# Tuning an antibody against a PASTA domain-containing protein

The target is a PASTA domain-containing protein from Micrococcales, possibly just one domain of it.

Target sequence: MSTMSPLEGRDRVVEFVRDSAGRLDVTGWWPRSGAAQPDECGLGDGMKGASYSYDLWAPAGTDVEGDARKVAEFWESLGMTVRVTDTTPRPTVYGEGGPVLRASFDTGAVENQYNIGAVMPCSPGDAEQLLDDDNAQRDAGAVLPGDEGVVPKPDPRDPPVGITPSNRGSQE

Starting antibody Fv, numbered sequentially along each chain: VH: QVQLVQSGAEVKKPGASVKVSCKASGYTIINDLINWVRQAPGQGLEWMGDILPKYGLIQYDKKFQGRVTMTRDTSISTAYMELSRLRSDDTAVYYCARMGGGGPEYRVFSVWGQGTTVTVSS VL: DIQMTQSPSFLSASVGDRVTITCRASQGILKMLAWYQQKPEKAPKRLIYAADKLDSGVPSRFSGSGSGTEFTLTISSLQPEDFATYYCQQSKSDTLTFGQGTKLEIK

This is the structural model for those sequences.
């Protein structure tokens, strides 16, 4: 059995969240933090590992309950265990297993906004080193999985640039 | 020179609402999160929430959920924060602050408005 | 929510002193922490981001260190203009929080 690395997990969690959002006829999905984010986690027996999480936000769609069903059905098709809350008209979809450890689609945690997020299982790795490595790549100009659509960090010494259409911020 | 310029001081009675504006000078707000932070007299800084002007996406701290509304008008590069059902302990200086994206370590406040004093008294 | 606790709340020191301010997070935040300086009647000014990266234009006597749950701000040789209140801010969560502040006063 192959063991998934934290970086493979990073790429998978971004793909999963983006694919889940892509099931909906909803525009304006935006990664609020701008990055898939590593965190320290337990591997058991006192050992520490790392896992990545990622989420997207958007203005809510017009058929909230239908959107929840679409996400629930998609996650079921991936072999996940799915639960939908009985909180009409703003259900939450919870998923476990399959390509991720846990996922959620929240249709009303913030008024008129959607959130889809997921977290990967803990795997061997050093979360602080992974964060440092990710940021070193970004400082060198890389666009990592999940960074798309986020305005690049401005130089702290320079004033912010005015409106510039981002070649990468467009939703195609 | 990039600046955030806020509306002037306000005096309000308990139960009223206040709406503070935050206008960008030297650039146009679109892709940067505009945050709202308050400071009661002699107290520390308290984050209230933020807005992404491009999509109007918001996040509020739980303490203010249900009383705060953050909006924007990108055509005049202006963000707004409205706090309703004011109480005497809402007396504070209210700041707007700009935050860019690009990762969690860069979620820091690079440009601050001058602050708007809101006094709530009977 | 991630709680940030600063110590000390008040610090009295003389010009030329080395001072250290600490900030503790209620859970691990890696290096996702910033430090701000605030003078009376002024908006805060960013000093340090990413726990240890000095903002441009900030004097080199300021430095930051730490990771996880424990962080420090150090001023190596205190100057008259450094008497202010200092705040840490975590940036790991979408819901940002500040430490309660450390007021640095002239002795």

Every structure and binding outcome here comes from computation, with nothing measured in the lab.

## 1. Light M32→Y/D94→T

Light M32→Y/D94→T is strongly disfavored by the calculation. In the starting design, light M32 rests against target L131, while light D94 forms a salt bridge with target R32 and sits near the like-charged target D55. The mutant cannot be placed reliably on the target. Threonine gives up the bridging charge and tyrosine is bulkier than methionine, so either could be responsible.

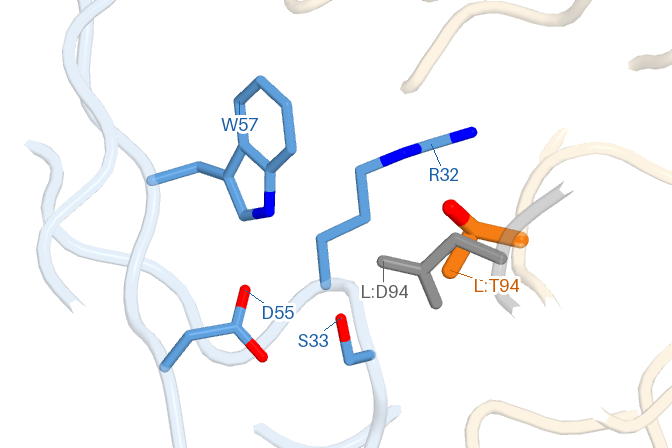
Light D94→T beside target R32, S33, D55 and W57, with the old side chain gray, the new one orange and target residues blue. These views use one predicted model apiece and draw its polar contacts as dashes; the description keeps to bonds found in a majority of the models.

## 2. Heavy I58→T

Heavy I58→T is predicted to weaken binding greatly. The isoleucine touches target V110, and its backbone hydrogen-bonds to target Q113. Threonine has the same backbone and similar branching, yet no dependable complex emerges. Its polar hydroxyl may be a poor match for this spot.

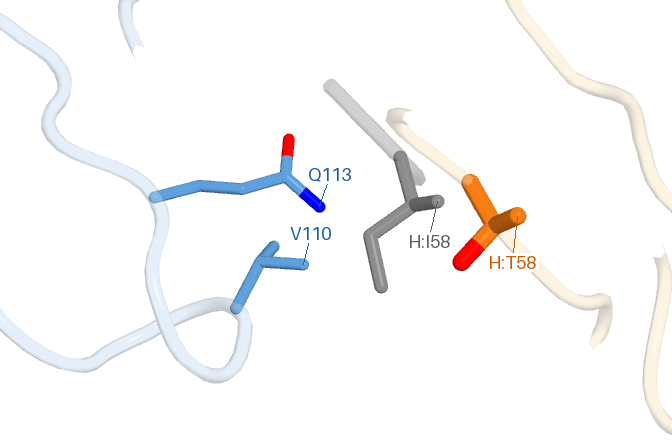
Heavy I58→T next to target V110 and Q113.

## 3. Heavy Y106→H/light K31→H

The pair heavy Y106→H/light K31→H is predicted to be very damaging. Heavy Y106 hydrogen-bonds to target D139, and light K31 makes salt bridges with target E128 and D132. Histidine is shorter than both and mostly neutral, so it probably serves this acidic surface poorly, though the mutant's placement is too uncertain to tell.

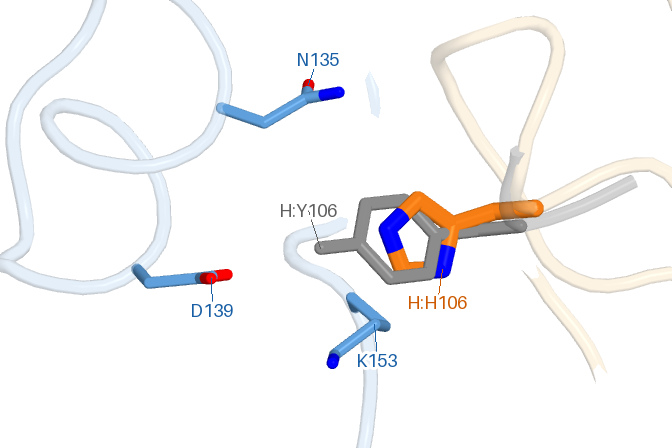
Heavy Y106→H, overlaid on the earlier design's pose, with target N135, D139 and K153.

## 4. Heavy T28→V/light D94→W

The calculation heavily disfavors heavy T28→V/light D94→W. Heavy T28 has no consistent target contact, whereas light D94 pairs with target R32. A large, neutral tryptophan in place of that acid is the likelier culprit, but there is no trustworthy pose to inspect and the changes come together.

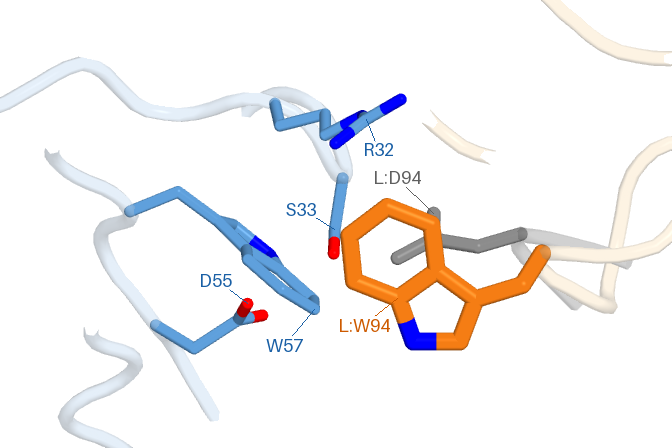
Light D94→W among target R32, S33, D55 and W57.

## 5. Heavy L52→W/Q59→A

With heavy L52→W/Q59→A, predicted binding is much weaker. Heavy L52 lies against target W30, and heavy Q59 against target R32. The mutant finds no clear binding mode. Tryptophan might crowd the first contact, while alanine might be too short to keep the second.

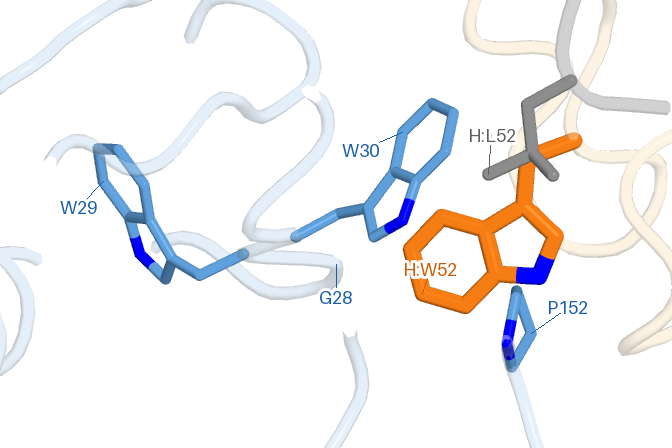
Heavy L52→W near target G28, W29, W30 and P152.

## 6. Light K92→R

Light K92→R is predicted to be severely damaging. The lysine forms a salt bridge with target D39, and although arginine keeps the charge, the modelled complex becomes unreliable. Shape apparently matters too: arginine's broad, flat tip may not fit where lysine's small amine does.

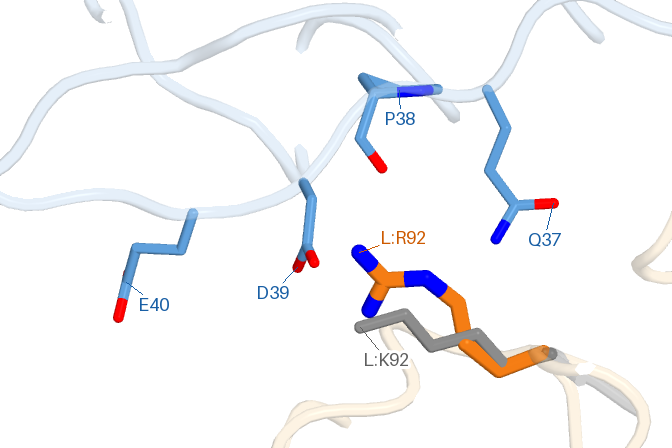
Light K92→R, laid onto the earlier design's pose, with target Q37, P38, D39 and E40.

## 7. Heavy R107→K

Heavy R107→K is predicted to strengthen binding and becomes the running best. The arginine sits close to target R32, putting two positive charges together. Lysine instead hydrogen-bonds to the backbone of target S33, plausibly easing the repulsion while giving its charge a partner.

The antibody also shifts. Heavy P104 moves from target Q37 to R138, and light D94 loses its bridge to target R32 while gaining contact with S33. This rearrangement may contribute as well.

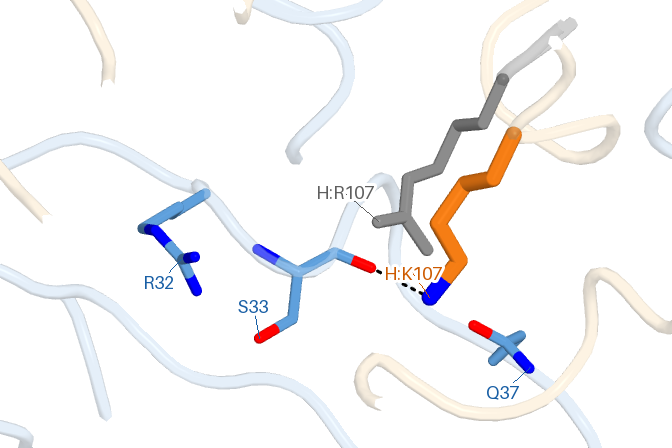
Heavy R107→K with target R32, S33 and Q37.

## 8. Heavy T28→K/I58→M

Added to the running best, which now carries heavy K107, heavy T28→K/I58→M is strongly disfavored by the calculation. Neither residue at heavy 28 engages the target consistently. Heavy M58 keeps the backbone bond to target Q113 but leaves target V110, and as the antibody moves, light M32 loses target Q37. These modest losses do not clearly explain so large a drop.

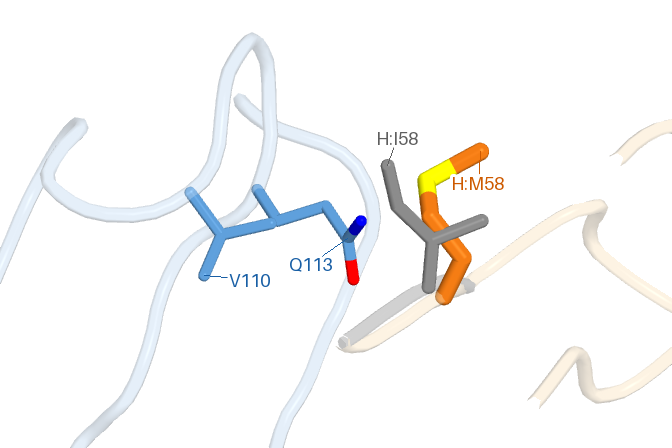
Heavy I58→M beside target V110 and Q113.

## 9. Heavy Y27→G/light L30→I

Heavy Y27→G/light L30→I is predicted to weaken binding sharply. Light L30 leans on target L131, heavy Y27 has no regular target partner, and the mutant's docking is unresolved. Glycine could loosen the first heavy-chain loop, or isoleucine's different branching could spoil the fit between the leucines.

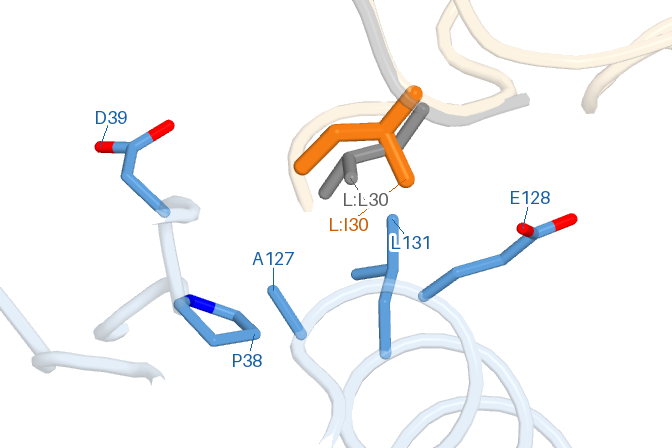
Light L30→I near target P38, D39, A127, E128 and L131.

## 10. Heavy I30→W/light K92→H

Substantial damage is predicted for heavy I30→W/light K92→H. Heavy I30 makes no lasting target contact, while light K92 pairs with target D39. No convincing complex forms. A mostly neutral histidine would probably forfeit that salt bridge, although the added tryptophan could also interfere.

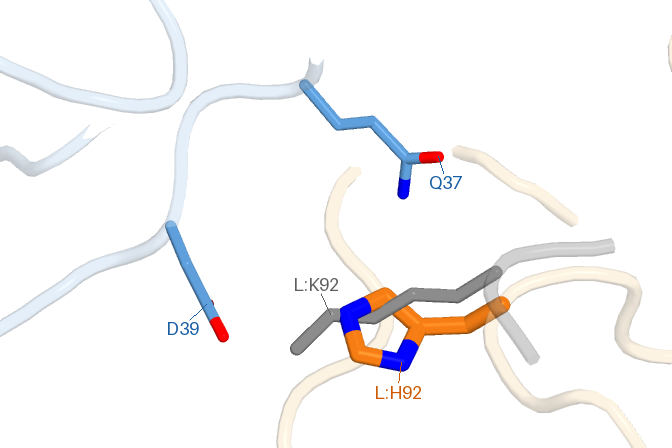
Light K92→H, superimposed on the earlier design's pose, with target Q37 and D39.

## 11. Heavy G56→R/I58→E

Heavy G56→R/I58→E is disfavored by a wide margin in the calculation. Heavy G56 only grazes target Q113, and heavy I58 contacts target V110 and Q113. With the mutant's position uncertain, two explanations remain plausible: the loop needs glycine's small size and flexibility, or a charge is unwelcome at heavy 58.

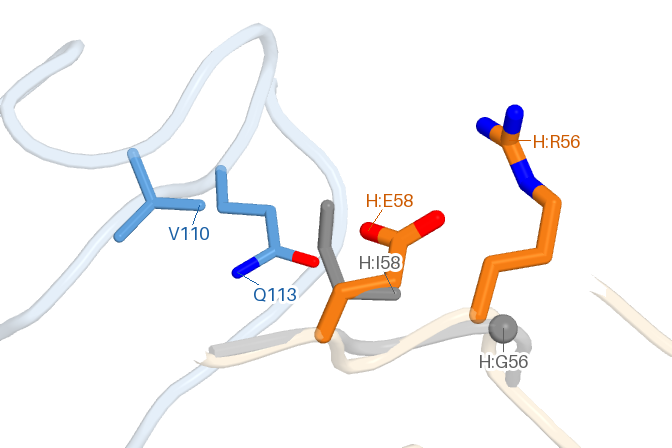
Heavy G56→R/I58→E, overlaid on the earlier design's pose, with target V110 and Q113.

## 12. Heavy G102→I/S110→D

Heavy G102→I/S110→D is predicted to be advantageous, and both changes join heavy K107 in the running best. Heavy G102 merely brushes target R168, whereas isoleucine nestles against target R138, D147 and V150. Heavy 110 goes from no consistent contact to a glancing one with target P156.

In the adjusted pose, heavy N31 gains target W30 and V151, and heavy D32 reaches target K153. Meanwhile heavy L33 loses target W30, and heavy P104 loses target R138. The surface covered by isoleucine is an appealing explanation, but this mutant does not separate the two changes.

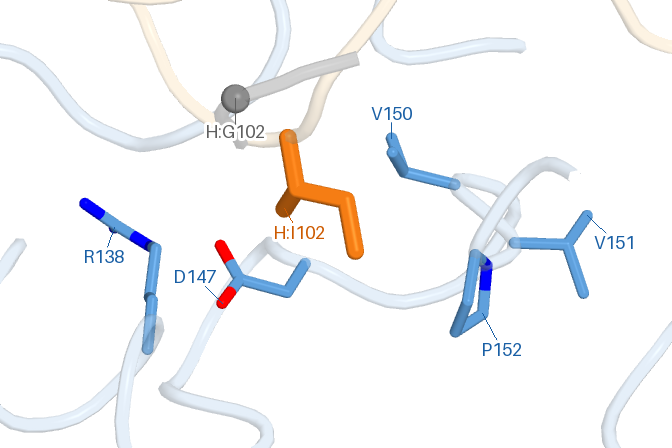
Heavy G102→I, with the old binder laid onto the new pose, among target R138, D147, V150, V151 and P152.

## 13. Heavy G103→L

The calculation disfavors heavy G103→L. Glycine skims target A35 and R138, and leucine makes fuller contact with both, plus target V151. However, the antibody shifts, pulling heavy N31 off target W30 and V151 and heavy D32 off target K153. The local gain seems to cost more in the neighboring loop than it is worth.

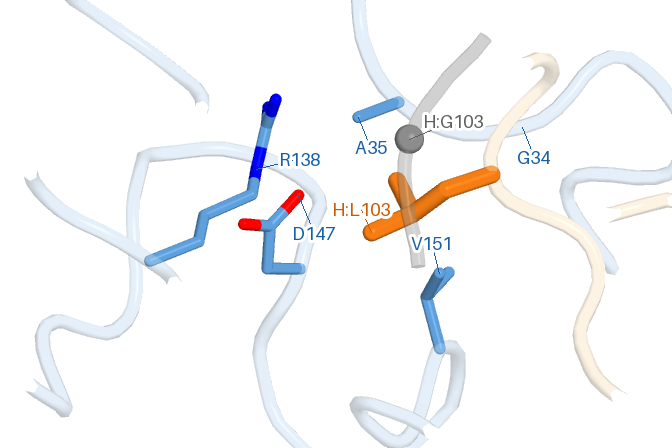
Heavy G103→L with target G34, A35, R138, D147 and V151.

## 14. Heavy I102→T/V111→L

Heavy I102→T/V111→L is predicted to weaken binding. Threonine retains only a faint touch on target V150, where isoleucine engages target R138, D147 and V150. Heavy 111 meets target P156 as either valine or leucine. That points to lost packing at heavy 102, without clearing the second change.

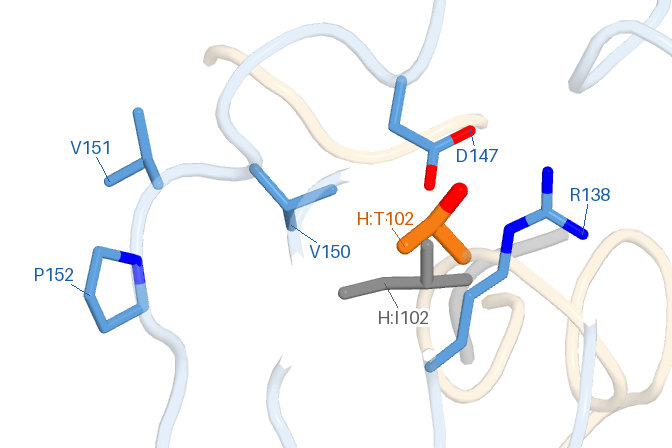
Heavy I102→T among target R138, D147, V150, V151 and P152.

## 15. Heavy I58→V

Heavy I58→V is predicted to be tolerated, faring about the same, and the running best keeps isoleucine. Valine preserves the backbone bond to target Q113 but loses target V110, so that contact appears dispensable. Similarly sized threonine fares far worse in mutant 2, albeit on an earlier design, suggesting that a branched, nonpolar side chain matters more than reach.

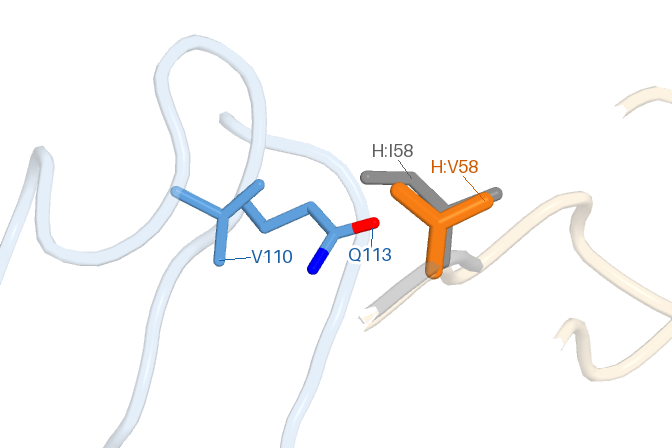
Heavy I58→V alongside target V110 and Q113.

## 16. Heavy G100→E/light M32→Y

For heavy G100→E/light M32→Y, the prediction is much weaker binding. Heavy G100 hardly reaches target K153, while glutamate presses against target K153 and P154. Light Y32 keeps methionine's contact with target L131 but drops target Q37.

The pose changes, bringing heavy I102 to target P31 and heavy Y106 to target K153. Heavy N31 loses target V151, and heavy D32 loses its packing and salt bridge with target K153. Glutamate may displace that established partner, but light M32→Y also appears in mutant 1 and remains a suspect.

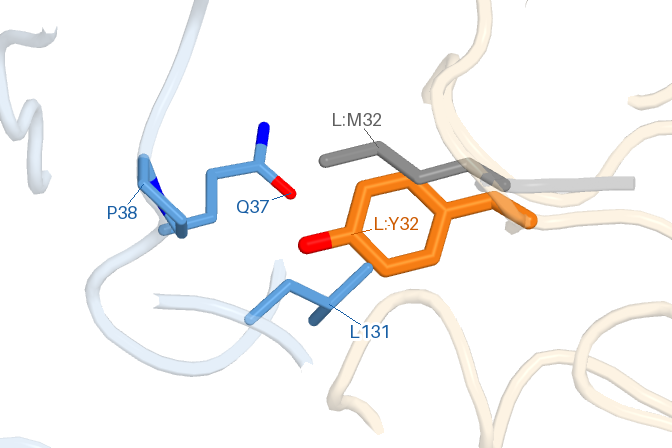
Light M32→Y near target Q37, P38 and L131.

## What this target wants from a binder

The overall best is mutant 12, carrying heavy G102→I/R107→K/S110→D. The calculation strongly favors it over the starting design and models its interface with confidence.

Final sequence: VH: QVQLVQSGAEVKKPGASVKVSCKASGYTIINDLINWVRQAPGQGLEWMGDILPKYGLIQYDKKFQGRVTMTRDTSISTAYMELSRLRSDDTAVYYCARMGGIGPEYKVFDVWGQGTTVTVSS VL: DIQMTQSPSFLSASVGDRVTITCRASQGILKMLAWYQQKPEKAPKRLIYAADKLDSGVPSRFSGSGSGTEFTLTISSLQPEDFATYYCQQSKSDTLTFGQGTKLEIK

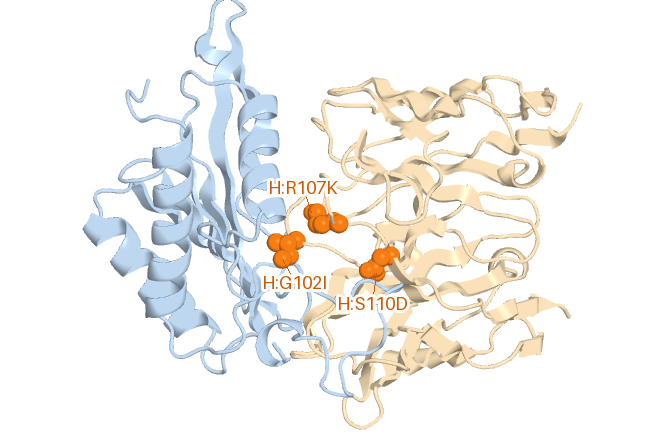
The whole final complex, with the target pale blue, the binder pale orange and side chains that differ from the start as orange spheres.

In the third heavy-chain loop, the predictions favor lysine over arginine at 107, beside target S33, and a hydrophobic isoleucine at 102 against target R138, D147 and V150. Heavy D110 accompanies them, with its own contribution unknown. Polar heavy E105 and Y106 supply hydrogen bonds to target N135 and D139.

Elsewhere, the favored interface matches charges: light K31 with target E128 and D132, light K92 with target D39, heavy D50 and light D94 with target R32, and heavy D32 with target K153. Nonpolar heavy L52 and L57 cover target W30, while light L30 and M32 cover target L131. Heavy 58 suits isoleucine or valine, with its backbone bonded to target Q113.

The predictions argue most directly against threonine at heavy 58, arginine at light 92 and leucine at heavy 103. Paired changes also suggest caution about removing salt-bridge charges or introducing large aromatics. Added contacts deserve a check across the whole interface, especially when they draw heavy N31 and D32 away from the target.